# Antibody Fv design against a TonB C-terminal domain-containing protein

The target is a TonB C-terminal domain-containing protein from Betaproteobacteria.

Target sequence, possibly a single domain: MVCPTQVKPELPRRALQEGTSGVVRAQARISGGVVKEVTILSGPRVFHAAVRSAMLQYKCVSGADDVIAVQEFEFKIE

Starting VH and VL, each numbered sequentially: VH: EVQLQQSGAELVKPGASVKLSCTSSGFPFTFDFIQWVKQRPEEGLEWIGRINPDYGSTKYDPKFQGKATITVDTSSNTAYLQLNSLTSEDTALYYCTRTNGFFTFAYYYWGQGTLVTVSA VL: DIQMTQSPASLSASVGETVTITCRASGNIGGLLSWFQQKQGKSPQLLVYSASYLADGVPSRFSGSGSGTQYSLKINSLQPEDFGTYYCQHSLNFPTTFGGGTKLEIK

Predicted complex (target, then binder):
């Protein structure tokens, strides 16, 4: 497990109120076991802050070089 | 440590259906996609599809739409692959594989494979 | 959908030699490419992710390179245990398609 500690993004209140679902694809730059930068590649803007906030809290395995990783986050309103 | 344990080999007749299972241990399915891969000796590896265990949502390669159905039981950390209307072209080794939450680390964990043999 | 073209389909080399396997994507995959090794009768194992990063426990004689649509796996100083089939796979989007494989035979 490259990032043994991951944080689930909170479902934004605006998305709940509007009934908005969607998929966000985000890229993380990981350096020294810490997510240093998050880039949103696609997906509804209402989720971007939640995804960015969650990924920045990840704890990852430390390596010699920066690692670029892409993750997909699915938000579904039940 | 994450381990994926798959169900045993299947010998089935053309036209039948089969349901394969894949049980994960070590870590819950959270943030992971469970994916299925087909391997025939002459054709290499083929991606079948994946399921998001949080929502049961699926994506399939168009070649497997209608052929394959992927489901999950999160209470038992088990994913399933159902194959319908079996023909000799479905004779293959089927792997489940689990991502590490990241596409760049996709297929980090693999099951041992389940052989499906379709024979009259 | 992105198609992966892998070459050569088979390769024969001696212990101690250096070999290179290539994959070409039908569109730019931005370095989102993995390499797998599959030994006879075993499940595939991840060797390289993000084009150039070695997975845990992979010997340093393996290296990946490339960008855009062109990618390579290089194996320096071949060892007997390197015999098997090698696959590339992109991870840009679904379907995450595989290359056709390269069977490496050690003489």
């Amino acid at each position: 497990m490259v990032c043994p500690t991951q944080v689930k993004p909170e479902l934004p209140r605006r998305a709940l109120q509007e009934g908005t679902s969607g998929v966000v694809r985000a890229q993380a730059r990981i350096s020294g076991g810490v997510v240093k930068e998050v880039t949103i590649l696609s997906g509804p803007r209402v989720f971007h802050a939640a995804v960015r906030s969650a990924m920045l809290q990840y704890k990852c395995v430390s390596g010699a070089d920066d690692v670029i990783a892409v993750q997909e986050f699915e938000f579904k309103i039940e | 440590e994450v381990q994926l344990q798959q169900s045993g080999a299947e010998l089935v007749k053309p036209g039948a259906s089969v349901k394969l299972s894949c049980t994960s241990s070590g870590f819950p399915f959270t943030f992971d996609f469970i994916q299925w891969v087909k391997q025939r000796p002459e054709e290499g590896l083929e991606w079948i599809g994946r399921i998001n265990p949080d929502y049961g949502s699926t994506k399939y390669d168009p070649k497997f739409q209608g052929k394959a159905t992927i489901t999950v039981d999160t209470s038992s950390n088990t994913a399933y692959l159902q194959l319908n209307s079996l023909t000799s072209e479905d004779t293959a080794l089927y792997y489940c594989t689990r991502t590490n939450g990241f596409f760049t680390f996709a297929y980090y964990y693999w099951g041992q494979g389940t052989l499906v043999t379709v024979s009259a | 959908d992105i198609q992966m073209t892998q070459s050569p389909a088979s390769l024969s080399a001696s212990v101690g030699e250096t070999v290179t396997i290539t994959c070409r994507a039908s569109g730019n995959i931005g370095g989102l490419l993995s390499w797998f090794q599959q030994k006879q009768g075993k499940s595939p194992q991840l060797l390289v992710y993000s084009a150039s990063y070695l997975a845990d426990g992979v010997p340093s004689r393996f290296s990946g390179s490339g960008s855009g649509t062109q990618y390579s796996l290089k194996i320096n100083s071949l060892q007997p245990e390197d015999f098997g089939t090698y696959y590339c796979q992109h991870s840009l989007n679904f379907p995450t398609t595989f290359g056709g494989g390269t069977k490496l035979e050690i003489k």

All structures and outcomes here are computed predictions, with no experimental check.

## Contacts around target Met1, Arg25 and Val67

VH Phe27Gln + VL Tyr49His + VL Tyr53Asn is expected to lower affinity relative to the starting design. Beforehand, VH Phe27 rests against target Met1, both VL tyrosines cover target Val67, and VL Tyr53 hydrogen-bonds to the backbone of target Asp66. Smaller polar side chains may cover these hydrophobic residues less well, but the variant has no reliable pose to confirm this.

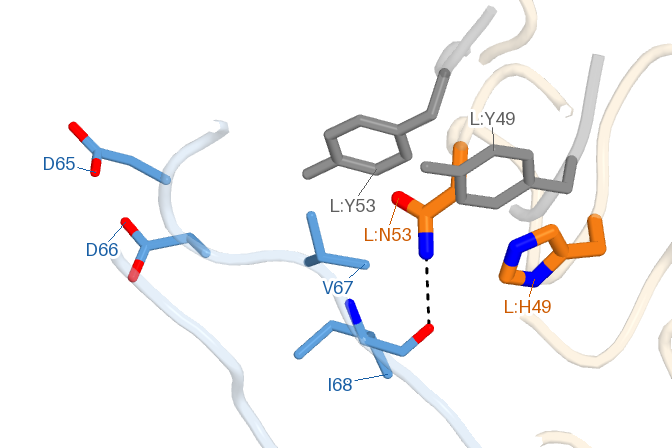
VL Tyr53Asn + VL Tyr49His near target Asp65, Asp66, Val67 and Ile68, with old side chains gray, new ones orange and target residues blue. In every panel, a dashed line is a polar contact in that particular model; only those that persist from model to model count as bonds in the text.

For the binder carrying VH Phe33Tyr + VH Phe105Tyr + VL Asn93Asp, predicted association is favored over the starting design. VH Tyr33 keeps the packing against target Glu72 and adds a hydrogen bond, while VL Asp93 turns a glancing contact with target Arg25 into a salt bridge, despite the like charge of target Glu72 nearby. VH residue 105 leaves target Val2, Val67 and Ala69 and only grazes target Arg25, Val70 and Glu72. Elsewhere, VH Phe102 reaches target Ile30 and several contacts with target Met1 disappear. The new polar pairs plausibly outweigh the losses, though no replacement is tested alone. All three carry forward.

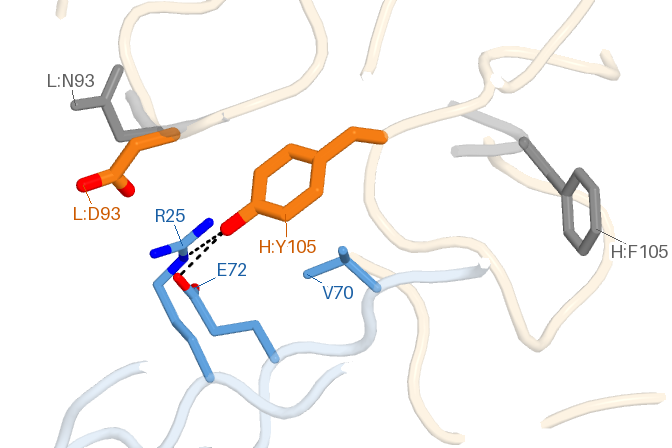
VH Phe105Tyr + VL Asn93Asp near target Arg25, Val70 and Glu72, with the old binder laid onto the new pose.

## CDR-H1 and CDR-H3 around target Gln6 and Gln71

With VH Pro28Val, modelled association seems to improve. The proline has no stable target contact, the valine merely brushes target Pro4, and VH Phe102 loses its contact with target Ile30. These contacts do not explain the gain, although removing proline may let the loop settle differently. The replacement is kept.

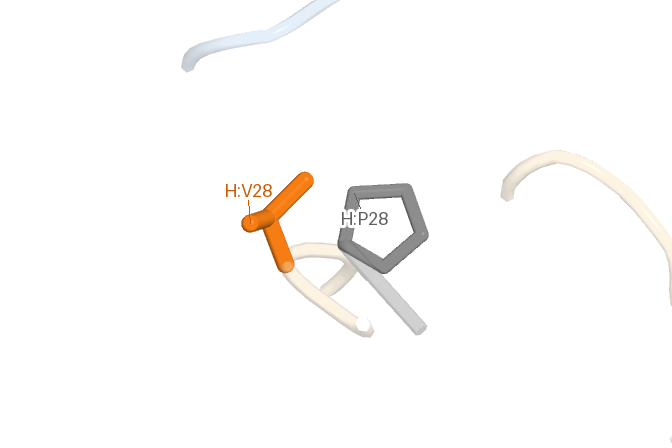
VH Pro28Val, with no target residue close enough to draw.

For VH Asn100Gly + VH Gly101Lys + VH Tyr108Gly, predicted binding goes down sharply. In the best design so far, VH Asn100 hydrogen-bonds to target Met1 and Gln6, the VH Gly101 backbone bonds to target Gln71, and VH Tyr108 lies against target Val2. The variant cannot be placed with confidence. Two new glycines remove contacting side chains and may loosen CDR-H3, but their effect cannot be separated from the lysine's.

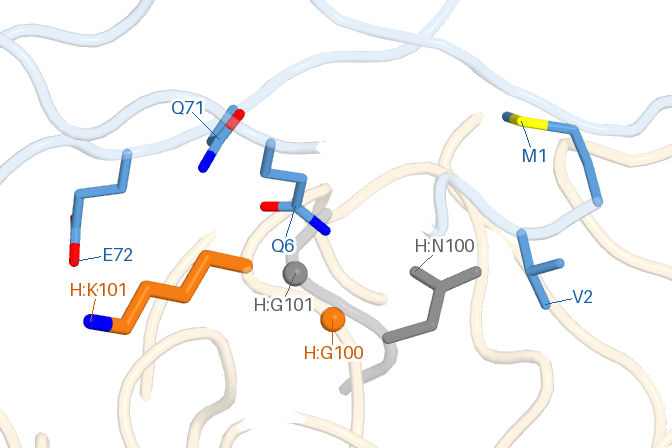
VH Gly101Lys + VH Asn100Gly near target Met1, Val2, Gln6, Gln71 and Glu72.

VH Asn100Pro + VH Tyr105His is expected to lower affinity. VH Asn100 gives up its hydrogen bonds to target Met1 and Gln6, and VH Tyr105, which by now leans on target Met1, loses that packing. Neither new residue holds a contact, and a new one between VH Tyr107 and target Val2 apparently does not compensate. Proline cannot donate hydrogen bonds, which may contribute.

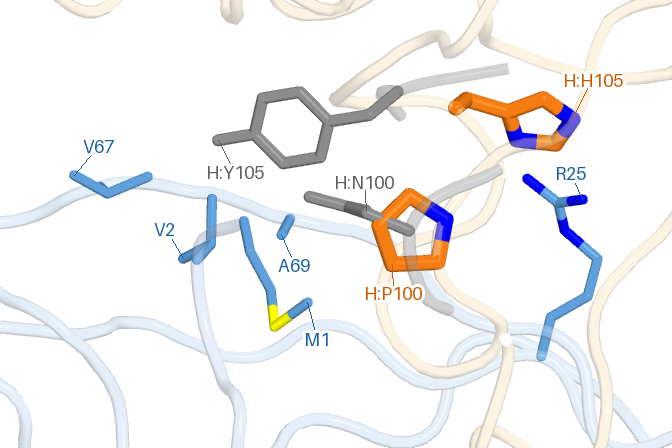
VH Tyr105His + VH Asn100Pro near target Met1, Val2, Arg25, Val67 and Ala69.

For the binder carrying VH Phe31Asp, computed association is strongly disfavored relative to the best design so far. The phenylalanine only skims target Gln71 and Glu72 at this stage, yet the variant has no dependable pose. Such light contact does not account for the size of the loss. A negative charge near target Glu72, or the loss of a ring that supports the loop, might.

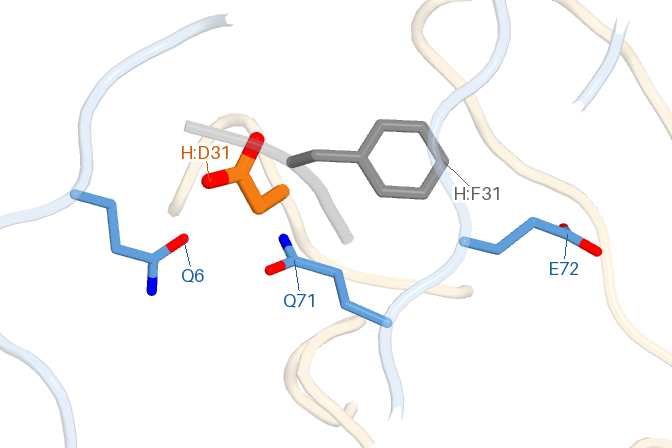
VH Phe31Asp near target Gln6, Gln71 and Glu72.

With VH Gly101Lys + VL Gly30Ile, predicted association seems to improve. The long lysine side chain lies against target Gln71, where glycine offers a backbone hydrogen bond. VL residue 30 goes from no stable contact to lightly touching target Gln27 and Ile68. The pose also shifts: VH Arg50 and VH Lys59 form salt bridges with target Glu72 as VH Tyr33 lets go of it, VH Phe31 meets target Gln6, and VH Asn100 loses its bond to target Met1. Better charge pairing may underlie the gain, but neither replacement can take sole credit. Both carry forward.

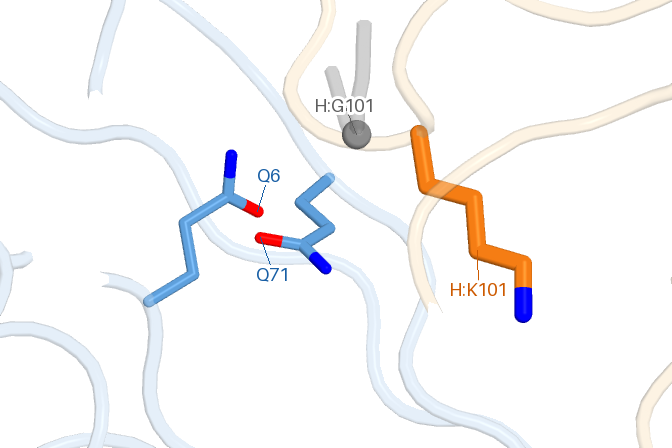
VH Gly101Lys near target Gln6 and Gln71.

VH Ala106Val is expected to leave affinity about the same. Either side chain sits against target Met1, so the extra hydrophobic bulk appears to be tolerated without adding anything. The alanine stays.

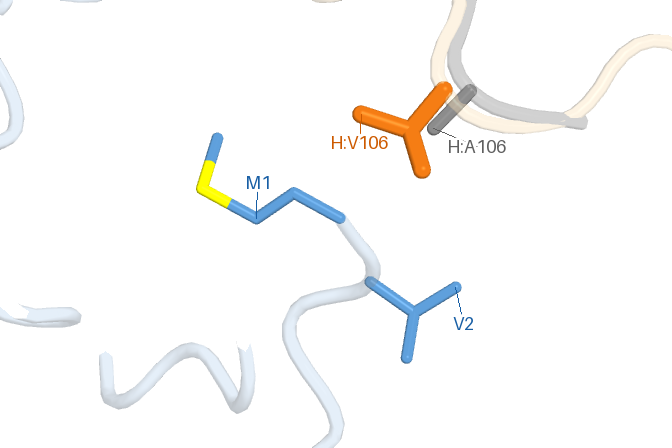
VH Ala106Val near target Met1 and Val2.

## The target strand from Ile68 to Glu72

For VH Phe103Val, predicted binding goes down. The phenylalanine holds target Val70 through both packing and a hydrogen bond between backbones. Valine loses both and makes only faint contacts with target Met1, Cys3, Ile30 and Ala69. The ring probably helps align the loop with the strand, suggesting that even a backbone bond can depend on the side chain.

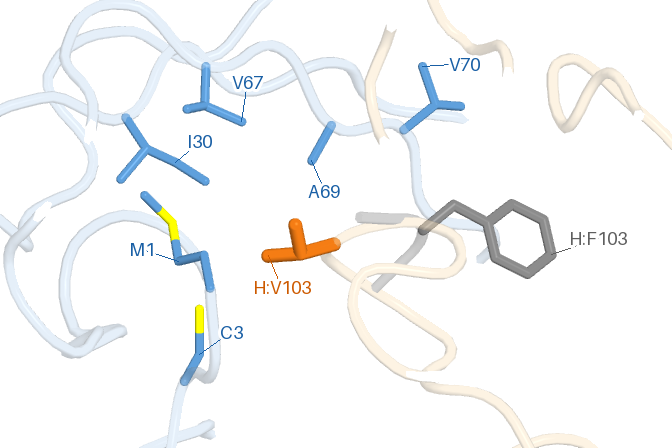
VH Phe103Val near target Met1, Cys3, Ile30, Val67, Ala69 and Val70.

VL Ile30Val is expected to lower affinity greatly. Valine is just one carbon smaller, and both residues graze target Gln27 and Ile68. The contacts leave this large drop unexplained.

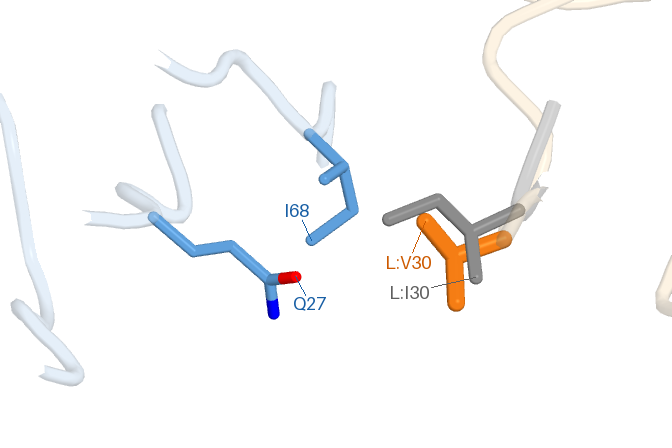
VL Ile30Val near target Gln27 and Ile68.

For the binder carrying VH Arg50Gln, modelled association is strongly disfavored. The arginine forms a salt bridge with target Glu72, which the shorter, neutral glutamine cannot reproduce, and no trustworthy pose emerges. As the only replacement in this variant, it points to an important charge pair that VH Lys59 apparently cannot make up for.

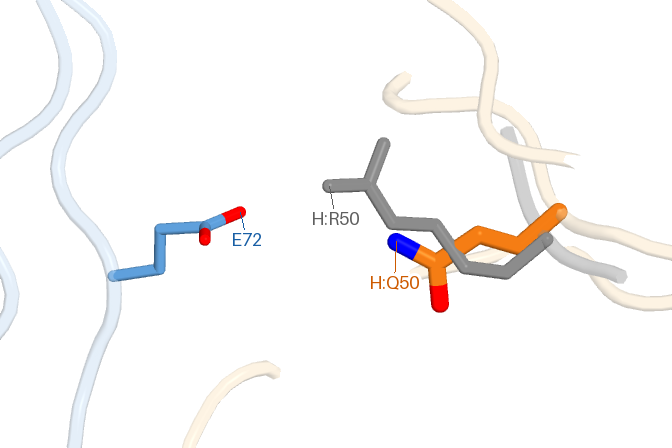
VH Arg50Gln near target Glu72.

## CDR-H2 and neighboring loops

With VH Asp54Tyr + VL Ser50Gly, predicted association seems to deteriorate severely. Beforehand, VH Asp54 is just in reach of target Lys8, and VL Ser50 of target Val67 and Ile68. The variant's pose is uncertain, so a lost attraction to the lysine and a more flexible CDR-L2 are only possible explanations.

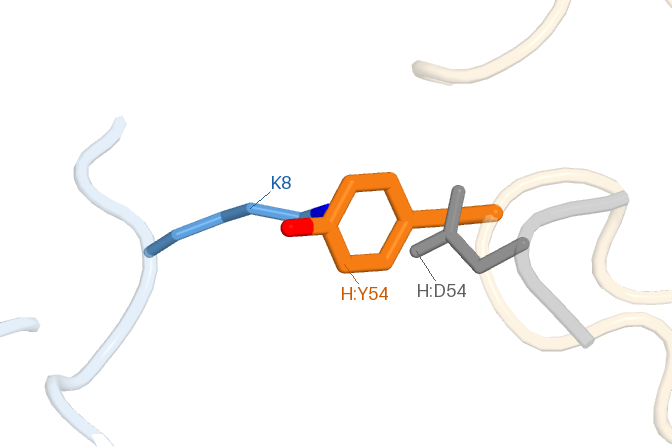
VH Asp54Tyr near target Lys8, with the variant laid onto the earlier design's pose.

For VH Thr99Gly + VH Tyr107Ser, computed binding goes down. VH residue 99 has no lasting target contact either way, and VH residue 107 loses only a marginal one with target Val2. Direct contacts explain little here, but the larger side chains may help hold CDR-H3 in shape.

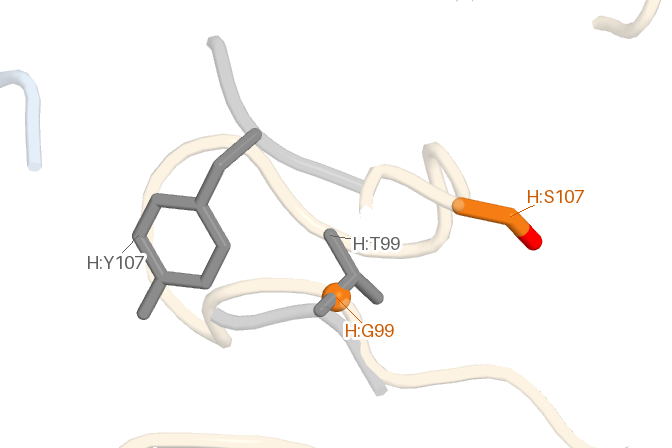
VH Tyr107Ser + VH Thr99Gly, with the old binder laid onto the new pose and no target residue close enough to draw.

VH Val28Thr + VH Phe31Asp + VH Asp54Ser is expected to lower affinity greatly. VH residue 28 has no stable contact before or after, residue 31 loses its packing against target Gln6, and residue 54 its light touch on target Lys8. VH Tyr33 and VH Tyr55 gain hydrogen bonds to target Glu72 and Glu74, respectively. However, VH Lys59 loses its salt bridge and VH Phe102 withdraws from target Ala28 and Ile30. VH Phe31Asp is a likely contributor, given its earlier predicted cost on its own.

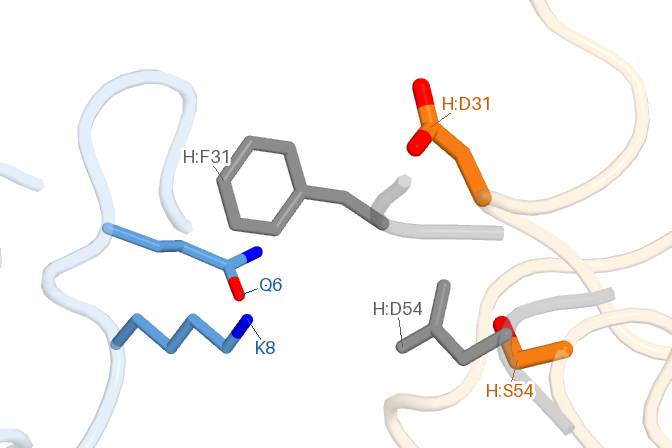
VH Phe31Asp + VH Asp54Ser near target Gln6 and Lys8.

For the binder carrying VH Ser57Leu + VH Phe102Tyr + VL Tyr53Val, predicted association is strongly disfavored. In the best design so far, VH Ser57 hydrogen-bonds to target Glu74, VL Tyr53 covers target Val67, and VH Phe102 nestles among target Cys3, Ala28, Ile30, Met55, Tyr58, Ala69 and Gln71. Leucine lacks serine's hydroxyl, valine has less reach than a ring, and tyrosine brings a polar group to a largely hydrophobic pocket. Any of these could matter, and the variant offers no reliable pose to distinguish them.

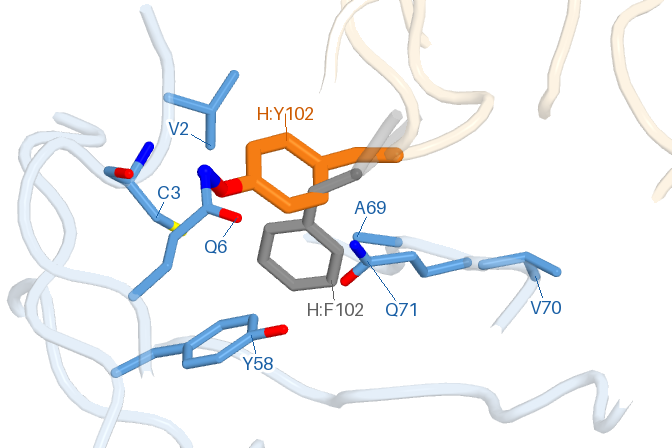
VH Phe102Tyr near target Val2, Cys3, Gln6, Tyr58, Ala69, Val70 and Gln71.

## The whole interface

The best design overall carries VH Pro28Val + VH Phe33Tyr + VH Gly101Lys + VH Phe105Tyr + VL Gly30Ile + VL Asn93Asp. It is predicted to bind far better than the starting design, with moderate confidence in the modelled interface.

Final sequences: VH: EVQLQQSGAELVKPGASVKLSCTSSGFVFTFDYIQWVKQRPEEGLEWIGRINPDYGSTKYDPKFQGKATITVDTSSNTAYLQLNSLTSEDTALYYCTRTNKFFTYAYYYWGQGTLVTVSA VL: DIQMTQSPASLSASVGETVTITCRASGNIIGLLSWFQQKQGKSPQLLVYSASYLADGVPSRFSGSGSGTQYSLKINSLQPEDFGTYYCQHSLDFPTTFGGGTKLEIK

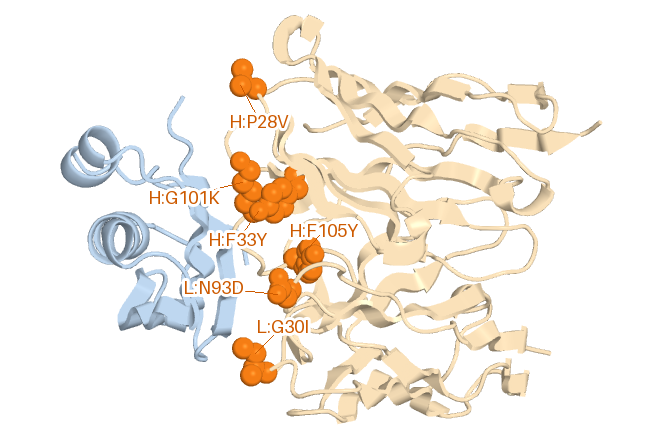
The final complex, with the target pale blue, the binder pale orange and side chains that differ from the start as orange spheres.

The predictions favor an aromatic CDR-H3 tip, with VH Phe102 in the hydrophobic pocket and VH Phe103 paired with target Val70. Around it they favor complementary charges: VH Arg50 and VH Lys59 at target Glu72, and VL Asp93 at target Arg25. Small polar side chains, VH Asn52 and VH Ser57, hydrogen-bond to target Glu74, and VH Asn100 to target Gln6. Aromatic rings add packing, with VH Phe31 at target Gln6, VL Tyr49 at target Met1 and VL Tyr53 at target Val67. VH Val28 and the pairing of VH Lys101 with VL Ile30 are also favored, despite little direct contact from the valine or isoleucine.

The clearest things to avoid, each predicted to weaken binding on its own, are aspartate at VH 31, a neutral glutamine at VH 50, and the smaller valine at VH 103 or VL 30. Combined replacements argue more tentatively against new glycines in CDR-H3 and against shrinking the VL tyrosines.